# Fitting a nanobody to the helices of ribosomal protein eL19

The surface this nanobody covers is mostly helical, with greasy side chains set among positively charged ones. It belongs to a Brassica protein containing the large ribosomal subunit eL19 domain, and the sequence used may be just one domain of it.

Target sequence: MNRLRVLRRFLLNYREKNKIDKHMYHDMYKKVKGGVFKNKRVLMESIHKSKVEQAREKTLSDQFEAKRVKNKARKERKFARKEERLARGAGGGEIAVVS

Starting nanobody: QVQLQESGGGLVQAGGSLRLSCAASGIFLEFYDAAWYRQTPGKQRERIAIITDSGNINYVDSVKGRFTISRDDAKNTMYLQMNSLIPEDTAVYYCNLNLNLDDYNEEFWGRGTQVTVSS

Predicted complex (target, then binder):
Amino acid sequence: MNRLRVLRRFLLNYREKNKIDKHMYHDMYKKVKGGVFKNKRVLMESIHKSKVEQAREKTLSDQFEAKRVKNKARKERKFARKEERLARGAGGGEIAVVS
Amino acid sequence: QVQLQESGGGLVQAGGSLRLSCAASGIFLEFYDAAWYRQTPGKQRERIAIITDSGNINYVDSVKGRFTISRDDAKNTMYLQMNSLIPEDTAVYYCNLNLNLDDYNEEFWGRGTQVTVSS
């Protein structure tokens, strides 16, 4: 049995099951072809580490975006309260109200 | 070095429940199909539940509706929830991991944990 054949079949099987995305598949495929992984266990370790790092980066990105959304909403509330105070303080801030 | 460690077995009264755990070390569970087997003295070891690496689940009829297999790949652990236990469930329970490709097969077994169901 050819070592490279086993590694490539495992990697293809894992991609077909959508266990890795096509970017990770391509990266790992080049490394398999270049002889980086001496056996399936080493390839599995590399895939595992890459998936953990990918998930960590996604979590950090989501946390950063959540903070941006919160800060923007806070600024908008602060601006809305200021405009409301200015409209009241401008004396009779009702627009076109007369009855 | 690959090791599978079962836990959660013991003595329980009929109608009771147990939860078995299988902790894997030296390998990543996520790459394997996971299964529970059981064996009574004088009989062949039988697979009773399987959960594939894609999450597909199958049970033998004798445990269906009473047992639930699950996996937590992040914790590298597989579970078997056993409800409504009957004396016929008395056996040694083994966890099993399997990876089958066309021309490659890799399989690991735990040491087993005794489950005894008293009437």

Both chains are numbered sequentially, without an antibody numbering scheme. All structures and outcomes here come from computation, and none from experiment.

The target's Val6, Leu7, Phe10, Tyr14, Met44 and Ile47 supply nonpolar surface, while its Arg9, Lys17, Lys19, Lys40, Arg41 and Lys51 supply positive charge. The nanobody approaches with three binding loops, CDR1, CDR2 and CDR3. Each candidate changes the nanobody and is compared with the template, meaning the best design so far.

## CDR1 and the far end of CDR3

The first candidate combines p.Phe28Ser, p.Phe31Leu and p.Tyr104Asp, and is predicted to bind much more weakly. In the template, Phe28 rests against the target's Glu45 and His48, Phe31 nestles among Phe10, Tyr14, Met44 and Ile47, and Tyr104 meets Val6 and Lys40. The candidate has no reliable pose. Removing all three rings probably sacrifices too much buried surface.

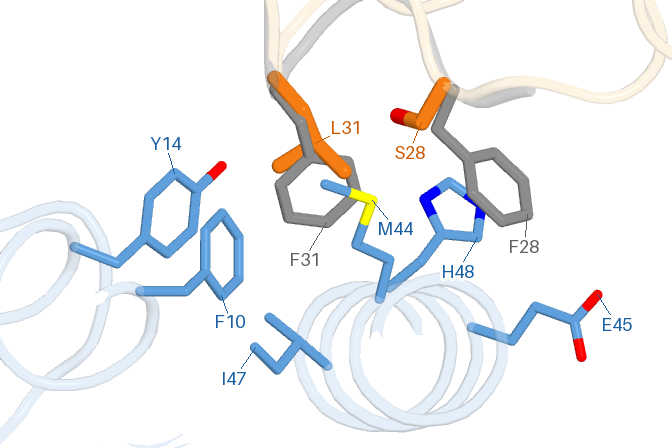
The changes p.Phe31Leu and p.Phe28Ser, laid onto the template's pose near target Phe10, Met44 and His48, with old side chains gray, new ones orange and target residues blue. These views use one predicted model apiece and draw its polar contacts as dashes; the description keeps to bonds found in a majority of the models.

With p.Gly26Asp, p.Phe28Gln and p.Tyr104Trp, predicted binding stays about level. Trp104 keeps the tyrosine's partners and adds the target's Leu7, Phe10 and Met44. However, Asp26 lacks the glycine's backbone hydrogen bond to Arg41, and Gln28 retains only His48. The binder's Leu99 also leaves Phe10, and its Glu106 trades Lys40 for Arg41. Gains and losses may cancel, and the template stays.

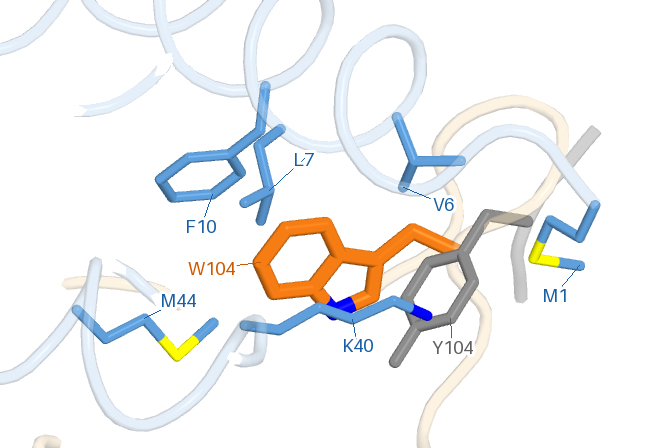
The change p.Tyr104Trp beside target Val6, Leu7, Phe10, Lys40 and Met44.

Pairing p.Phe28Gln with p.Asp103Ile is predicted to diminish binding sharply. The template's Asp103 forms a salt bridge with the target's Arg5, but this candidate cannot be placed with confidence. Gln28 was tolerated in different company, so Ile103 is a suspect, perhaps because its branched side chain fits poorly.

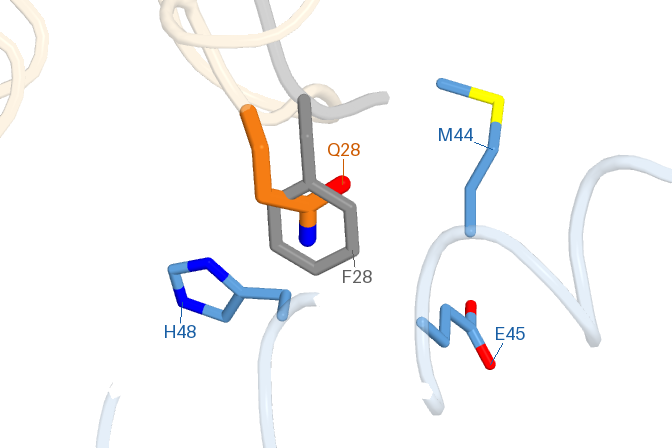
The change p.Phe28Gln near target Met44, Glu45 and His48.

The modelled interaction gets far weaker with p.Phe28His, p.Phe31Val and p.Asp53Glu, and the pose is uncertain. Valine offers much less surface to the hydrophobic cluster around the target's Phe10 and Met44. In CDR2, the template's Asp53 makes a salt bridge to Lys17 and a backbone hydrogen bond to Lys19, a geometry that the longer glutamate might upset.

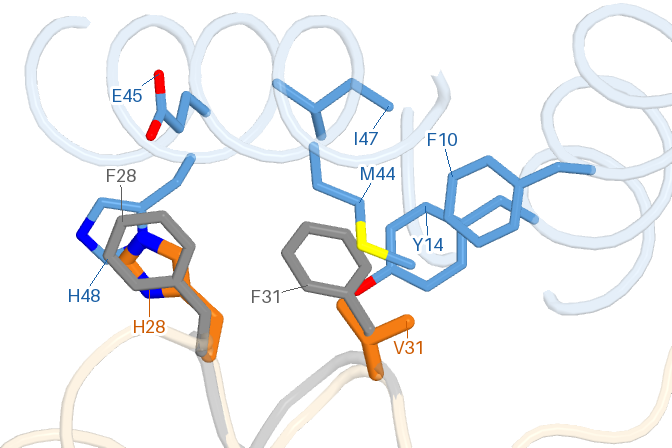
The changes p.Phe31Val and p.Phe28His, laid onto the template's pose near target Phe10, Tyr14, Met44 and His48.

Next come p.Phe28Met and p.Asp103Phe, and this candidate is predicted to bind more tightly. Met28 preserves the contacts with the target's Glu45 and His48. Phe103 gives up the salt bridge and lies against Arg5, Val6 and Arg9, while the binder's Glu30 loses a hydrogen bond to Tyr14. Arginine's flat head and hydrocarbon stem make good partners for a ring, which may explain the gain, though neither change is tested alone. Both enter the new template.

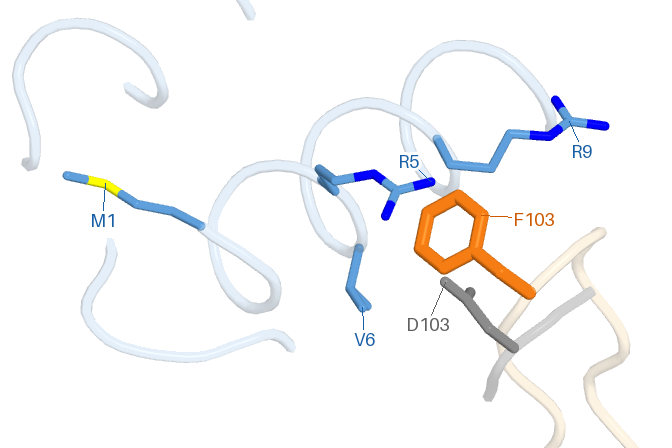
The change p.Asp103Phe beside target Arg5, Val6 and Arg9.

## CDR3 and its flanking loops

Introducing p.Leu99Val and p.Phe103Glu makes the modelled interaction much weaker, with no dependable pose. The template's Leu99 touches the target's Phe10 and Lys40, which valine may be too short to reach. Glu103 offers a charge to the nearby arginines but removes the ring that covered them.

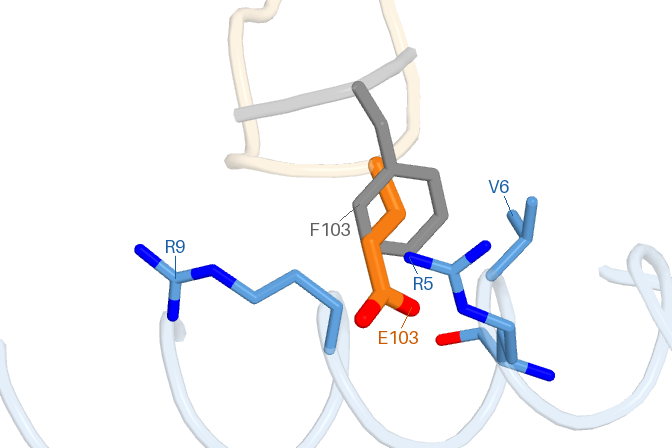
The change p.Phe103Glu, laid onto the template's pose near target Arg5, Val6 and Arg9.

The trio p.Met28Phe, p.Ser54Asp and p.Tyr104Trp leaves predicted binding essentially unchanged. Phe28 has the same partners as methionine, and Asp54 only grazes the target's Lys19. Trp104 again spreads across the nonpolar patch, Phe103 gains Phe10, and Glu106 pairs with Arg41. Against that, the binder's Tyr32, Asp53 and Leu99 lose their packing against Met44, Lys17 and Phe10, respectively. The tryptophan seems partly to take over from its neighbors, and the template stands.

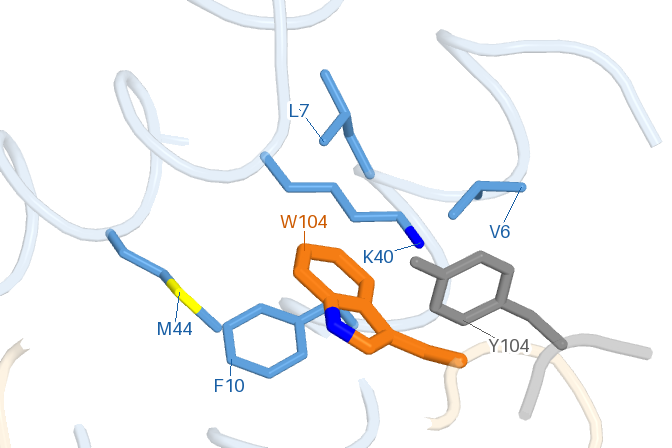
The change p.Tyr104Trp among target Val6, Leu7, Phe10, Lys40 and Met44.

A candidate carrying p.Asp102Glu and p.Phe103Leu is predicted to bind far more weakly. Asp102's salt bridge to the target's Arg9 dwindles to a glancing contact, and Leu103 keeps Arg9 but loses Arg5 and Val6. The binder's Leu101 also slips off Arg9, and its Asp53 no longer nestles against Lys17. Leucine may be a poor stand-in for a flat ring here.

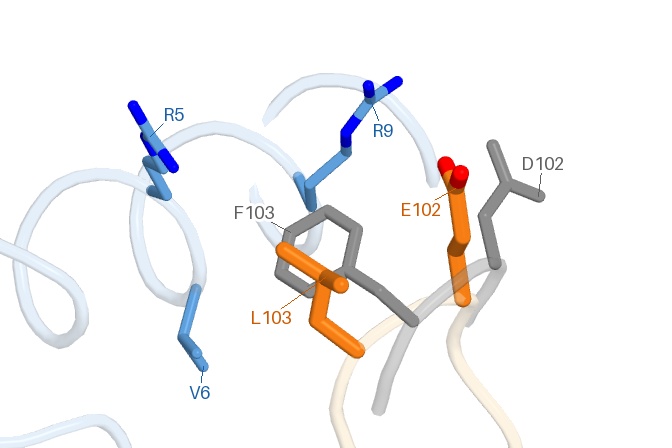
The changes p.Phe103Leu and p.Asp102Glu beside target Arg5, Val6 and Arg9.

## The acidic side chains of the loops

Together, p.Asp53Phe and p.Asp102Asn are predicted to diminish binding greatly, and no convincing pose emerges. They remove the charges that pair with the target's Lys17 and Arg9. Position 53 also acquires a bulky ring in a polar setting, so shape may matter along with charge.

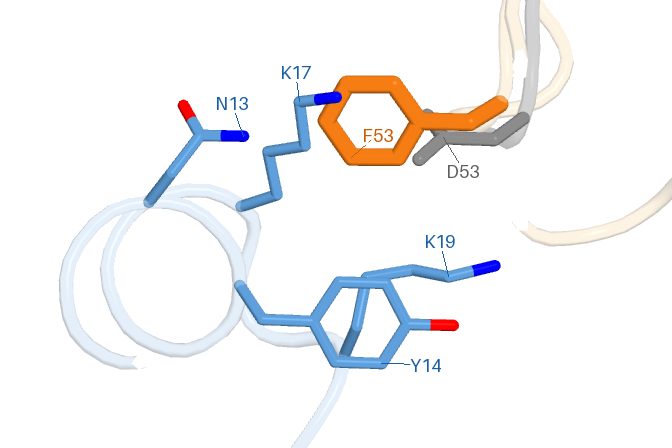
The change p.Asp53Phe, laid onto the template's pose near target Asn13, Tyr14, Lys17 and Lys19.

For p.Glu30Tyr with p.Asp53Tyr, the modelled interaction becomes much weaker and the placement is doubtful. The template's Glu30 hydrogen-bonds to the target's His48 and forms a salt bridge with Lys51. Tyrosine can hydrogen-bond, but it cannot supply the negative charge that Lys51 and Lys17 presumably favor.

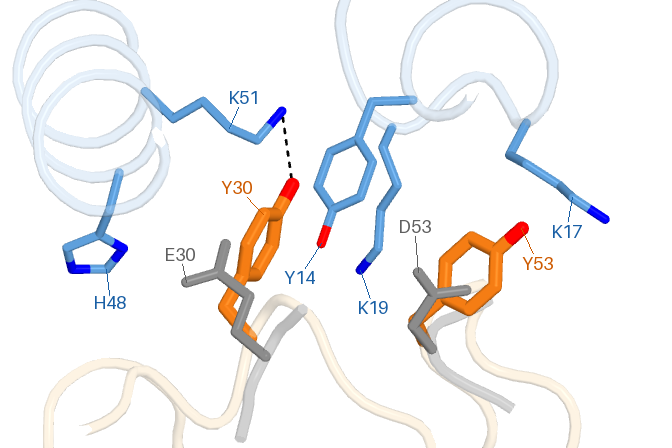
The changes p.Glu30Tyr and p.Asp53Tyr near target Lys17, Lys19, His48 and Lys51.

## The CDR3 leucines and the edge of CDR2

The changes p.Leu99Phe and p.Leu101Met are predicted to diminish binding severely. In the template both leucines touch the target's Phe10, and Leu101 also meets Arg9 and Asn13. The replacements remain hydrophobic, which suggests a problem of shape, although no trustworthy pose is available to show it.

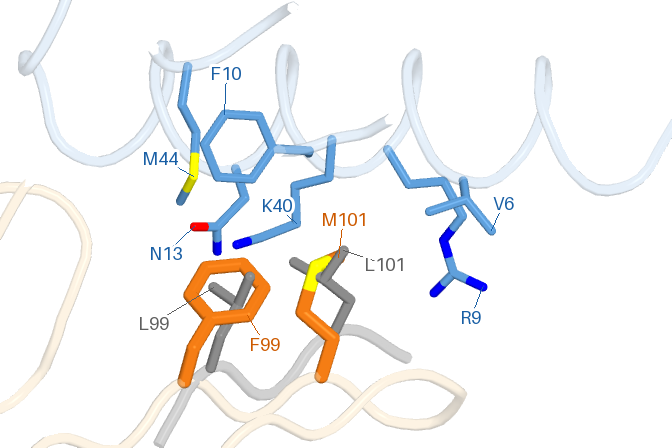
The changes p.Leu101Met and p.Leu99Phe near target Arg9, Phe10, Asn13 and Lys40.

With p.Met28Phe, p.Ser54Asp and p.Asn105Asp, the nanobody is predicted to bind much more weakly, and its position is unresolved. The first two changes were tolerated alongside Trp104, so Asp105 or the absence of tryptophan could be responsible. Asn105 has no lasting contact with the target, and the contacts leave this result unexplained.

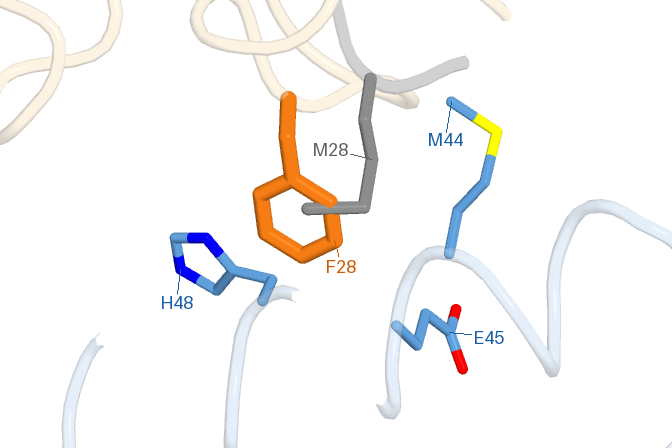
The change p.Met28Phe near target Met44, Glu45 and His48.

Combining p.Leu99Phe with p.Leu101Tyr weakens the modelled interaction drastically, again without a credible pose. Two rings might crowd the space the leucines occupy around the target's Phe10. Since Phe99 was in the earlier leucine replacement too, it could account for both results.

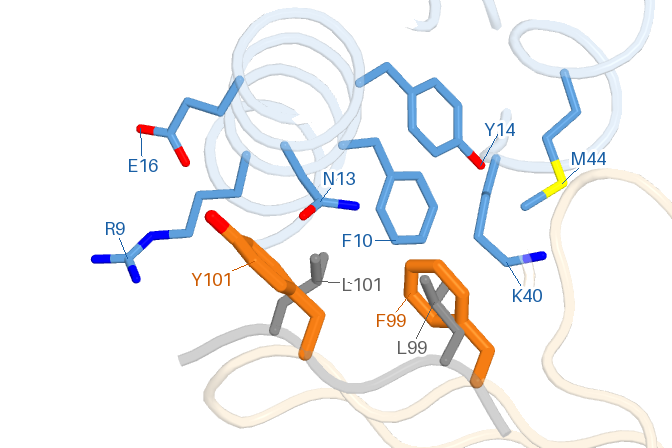
The changes p.Leu101Tyr and p.Leu99Phe near target Arg9, Phe10, Asn13 and Lys40.

The candidate with p.Thr52Asp, p.Ser54Asp and p.Tyr104Trp is predicted to bind more weakly. Asp54 gains a salt bridge to the target's Lys19, while Asp52, like the threonine, has no steady partner. Trp104 reaches Phe10 and Met44 but not Leu7, and Asp53 loses its packing against Lys17. Three consecutive aspartates may strain CDR2 through repulsion, so an extra salt bridge is no guarantee of improvement.

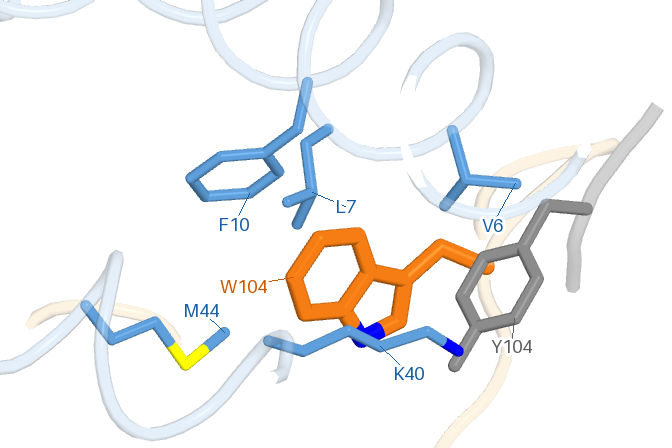
The change p.Tyr104Trp with target Val6, Leu7, Phe10, Lys40 and Met44.

## The patch around the target's Phe10

Making p.Tyr32Phe, p.Leu101Gln and p.Tyr104Gln gives a far weaker modelled interaction. Phe32 loses the target's Met44, and Gln101 keeps Phe10 and Asn13 but not Arg9. Gln104 exchanges the ring's packing for a hydrogen bond to Lys40. The binder's Asp102 and Phe103 also let go of Arg9 and Arg5, respectively. Polar amides are probably poor cover for this greasy surface.

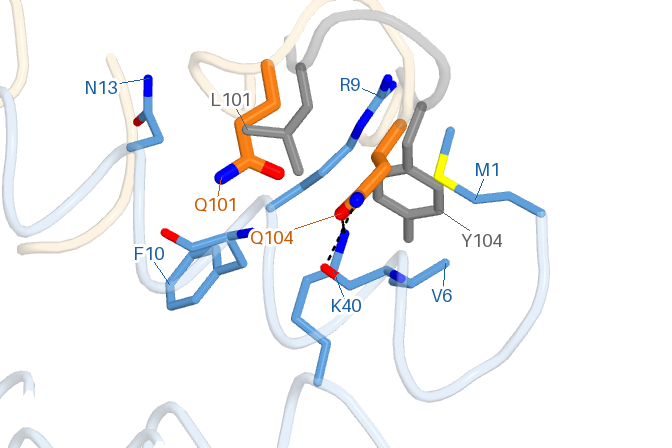
The changes p.Leu101Gln and p.Tyr104Gln near target Val6, Phe10, Asn13 and Lys40.

Predicted binding is much weaker for p.Leu99Tyr plus p.Phe103Gly, whose pose is unreliable. Tyrosine brings extra bulk to the site by the target's Phe10 and Lys40, and glycine removes the ring lying on Arg5, Val6 and Arg9. Either could be costly.

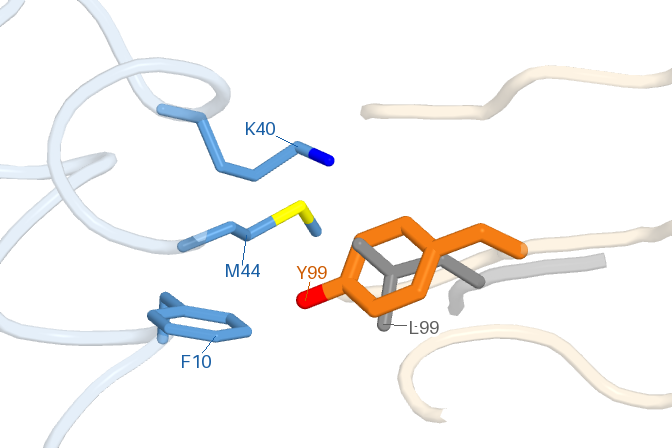
The change p.Leu99Tyr near target Phe10, Lys40 and Met44.

The set p.Met28Phe, p.Asp102Gly and p.Tyr104Trp is predicted to boost binding. Phe28 holds the target's Glu45 and His48, Trp104 covers Val6, Leu7, Phe10, Lys40 and Met44, and Phe103 gains Phe10. The binder's Tyr32 and Leu99 lose their contacts, and Gly102 gives up the Arg9 salt bridge. Tryptophan has not helped overall in its other combinations, so glycine's flexibility may let the rings settle, though its effect is not isolated. All three changes are carried into the template.

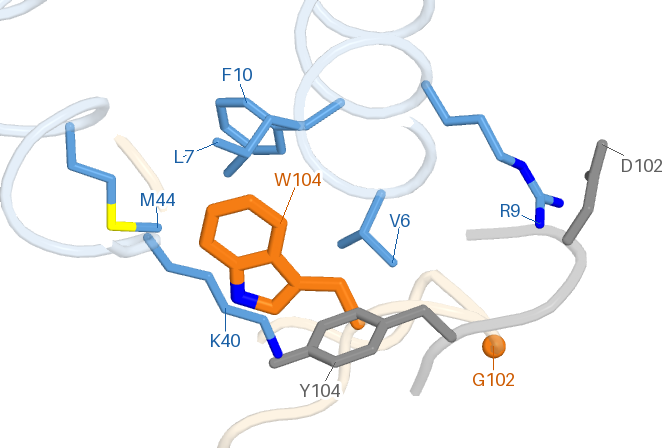
The changes p.Tyr104Trp and p.Asp102Gly beside target Val6, Leu7, Arg9, Phe10, Lys40 and Met44.

On this template, p.Asp53Tyr and p.Trp104Ile are predicted to diminish binding heavily, leaving no clear pose. Tyrosine removes the charge facing the target's Lys17. Isoleucine is hydrophobic, but likely too small to span from Val6 to Met44 as tryptophan does.

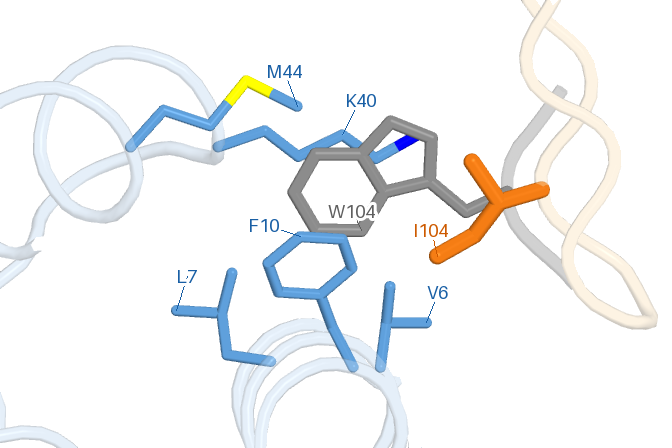
The change p.Trp104Ile, laid onto the template's pose near target Val6, Leu7, Phe10, Lys40 and Met44.

With p.Ile27Glu and p.Phe103Gly, the modelled interaction gets much weaker. Position 27 merely shifts from brushing the target's Arg41 to brushing Met44. Gly103 loses the ring's contacts with Arg9 and Phe10, and Trp104 comes away from Met44. New contacts from the binder's Leu101 to Asn13 and Glu106 to Lys40 apparently fail to compensate. The missing ring is the likelier cause.

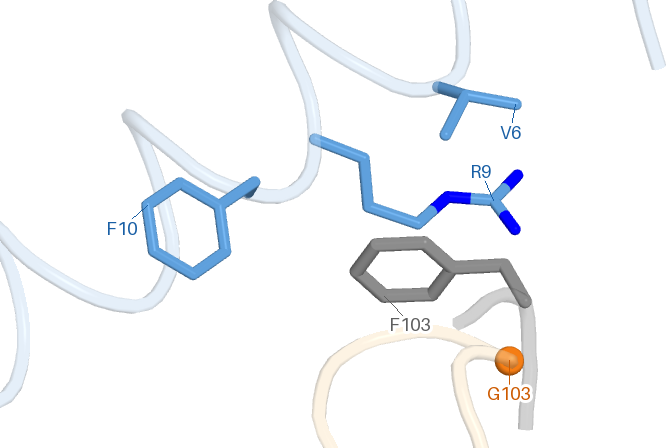
The change p.Phe103Gly beside target Val6, Arg9 and Phe10.

## What this surface asks of a binder

The best design overall is the template carrying Gly102, Phe103 and Trp104, with position 28 back at its original phenylalanine. It is predicted to bind far more tightly than the starting nanobody, and its modelled interface is moderately confident.

Final nanobody: QVQLQESGGGLVQAGGSLRLSCAASGIFLEFYDAAWYRQTPGKQRERIAIITDSGNINYVDSVKGRFTISRDDAKNTMYLQMNSLIPEDTAVYYCNLNLNLGFWNEEFWGRGTQVTVSS

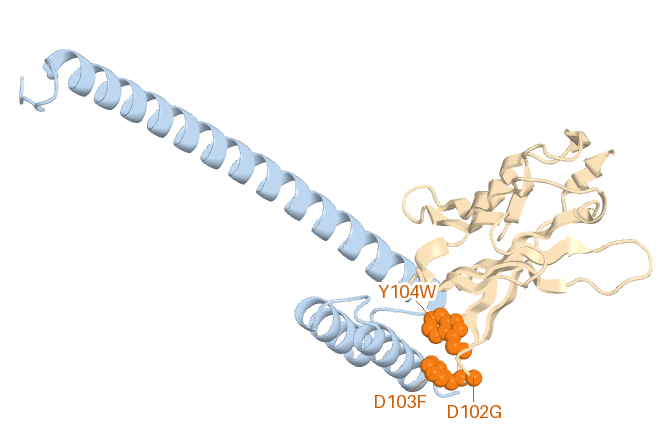
The whole final complex, with the target pale blue, the binder pale orange and side chains that differ from the start as orange spheres.

The predictions favor a hydrophobic center, with the binder's Phe31, Leu101, Phe103 and Trp104 gathered around the target's Phe10. Large rings suit positions 31, 103 and 104, while phenylalanine or methionine serves at 28, against Glu45 and His48. Around that center, the binder's Glu30, Asp53 and Glu106 pair with Lys51, Lys17 and Arg41. Acids are not needed beside every positive charge, since the best design has none at 102 or 103.

The same predictions argue against shrinking the central rings, putting aromatics at 53, replacing the leucines at 99 and 101, or crowding CDR2 with aspartates. Because every candidate carries several changes, these preferences rest on combinations and are less certain for any single position.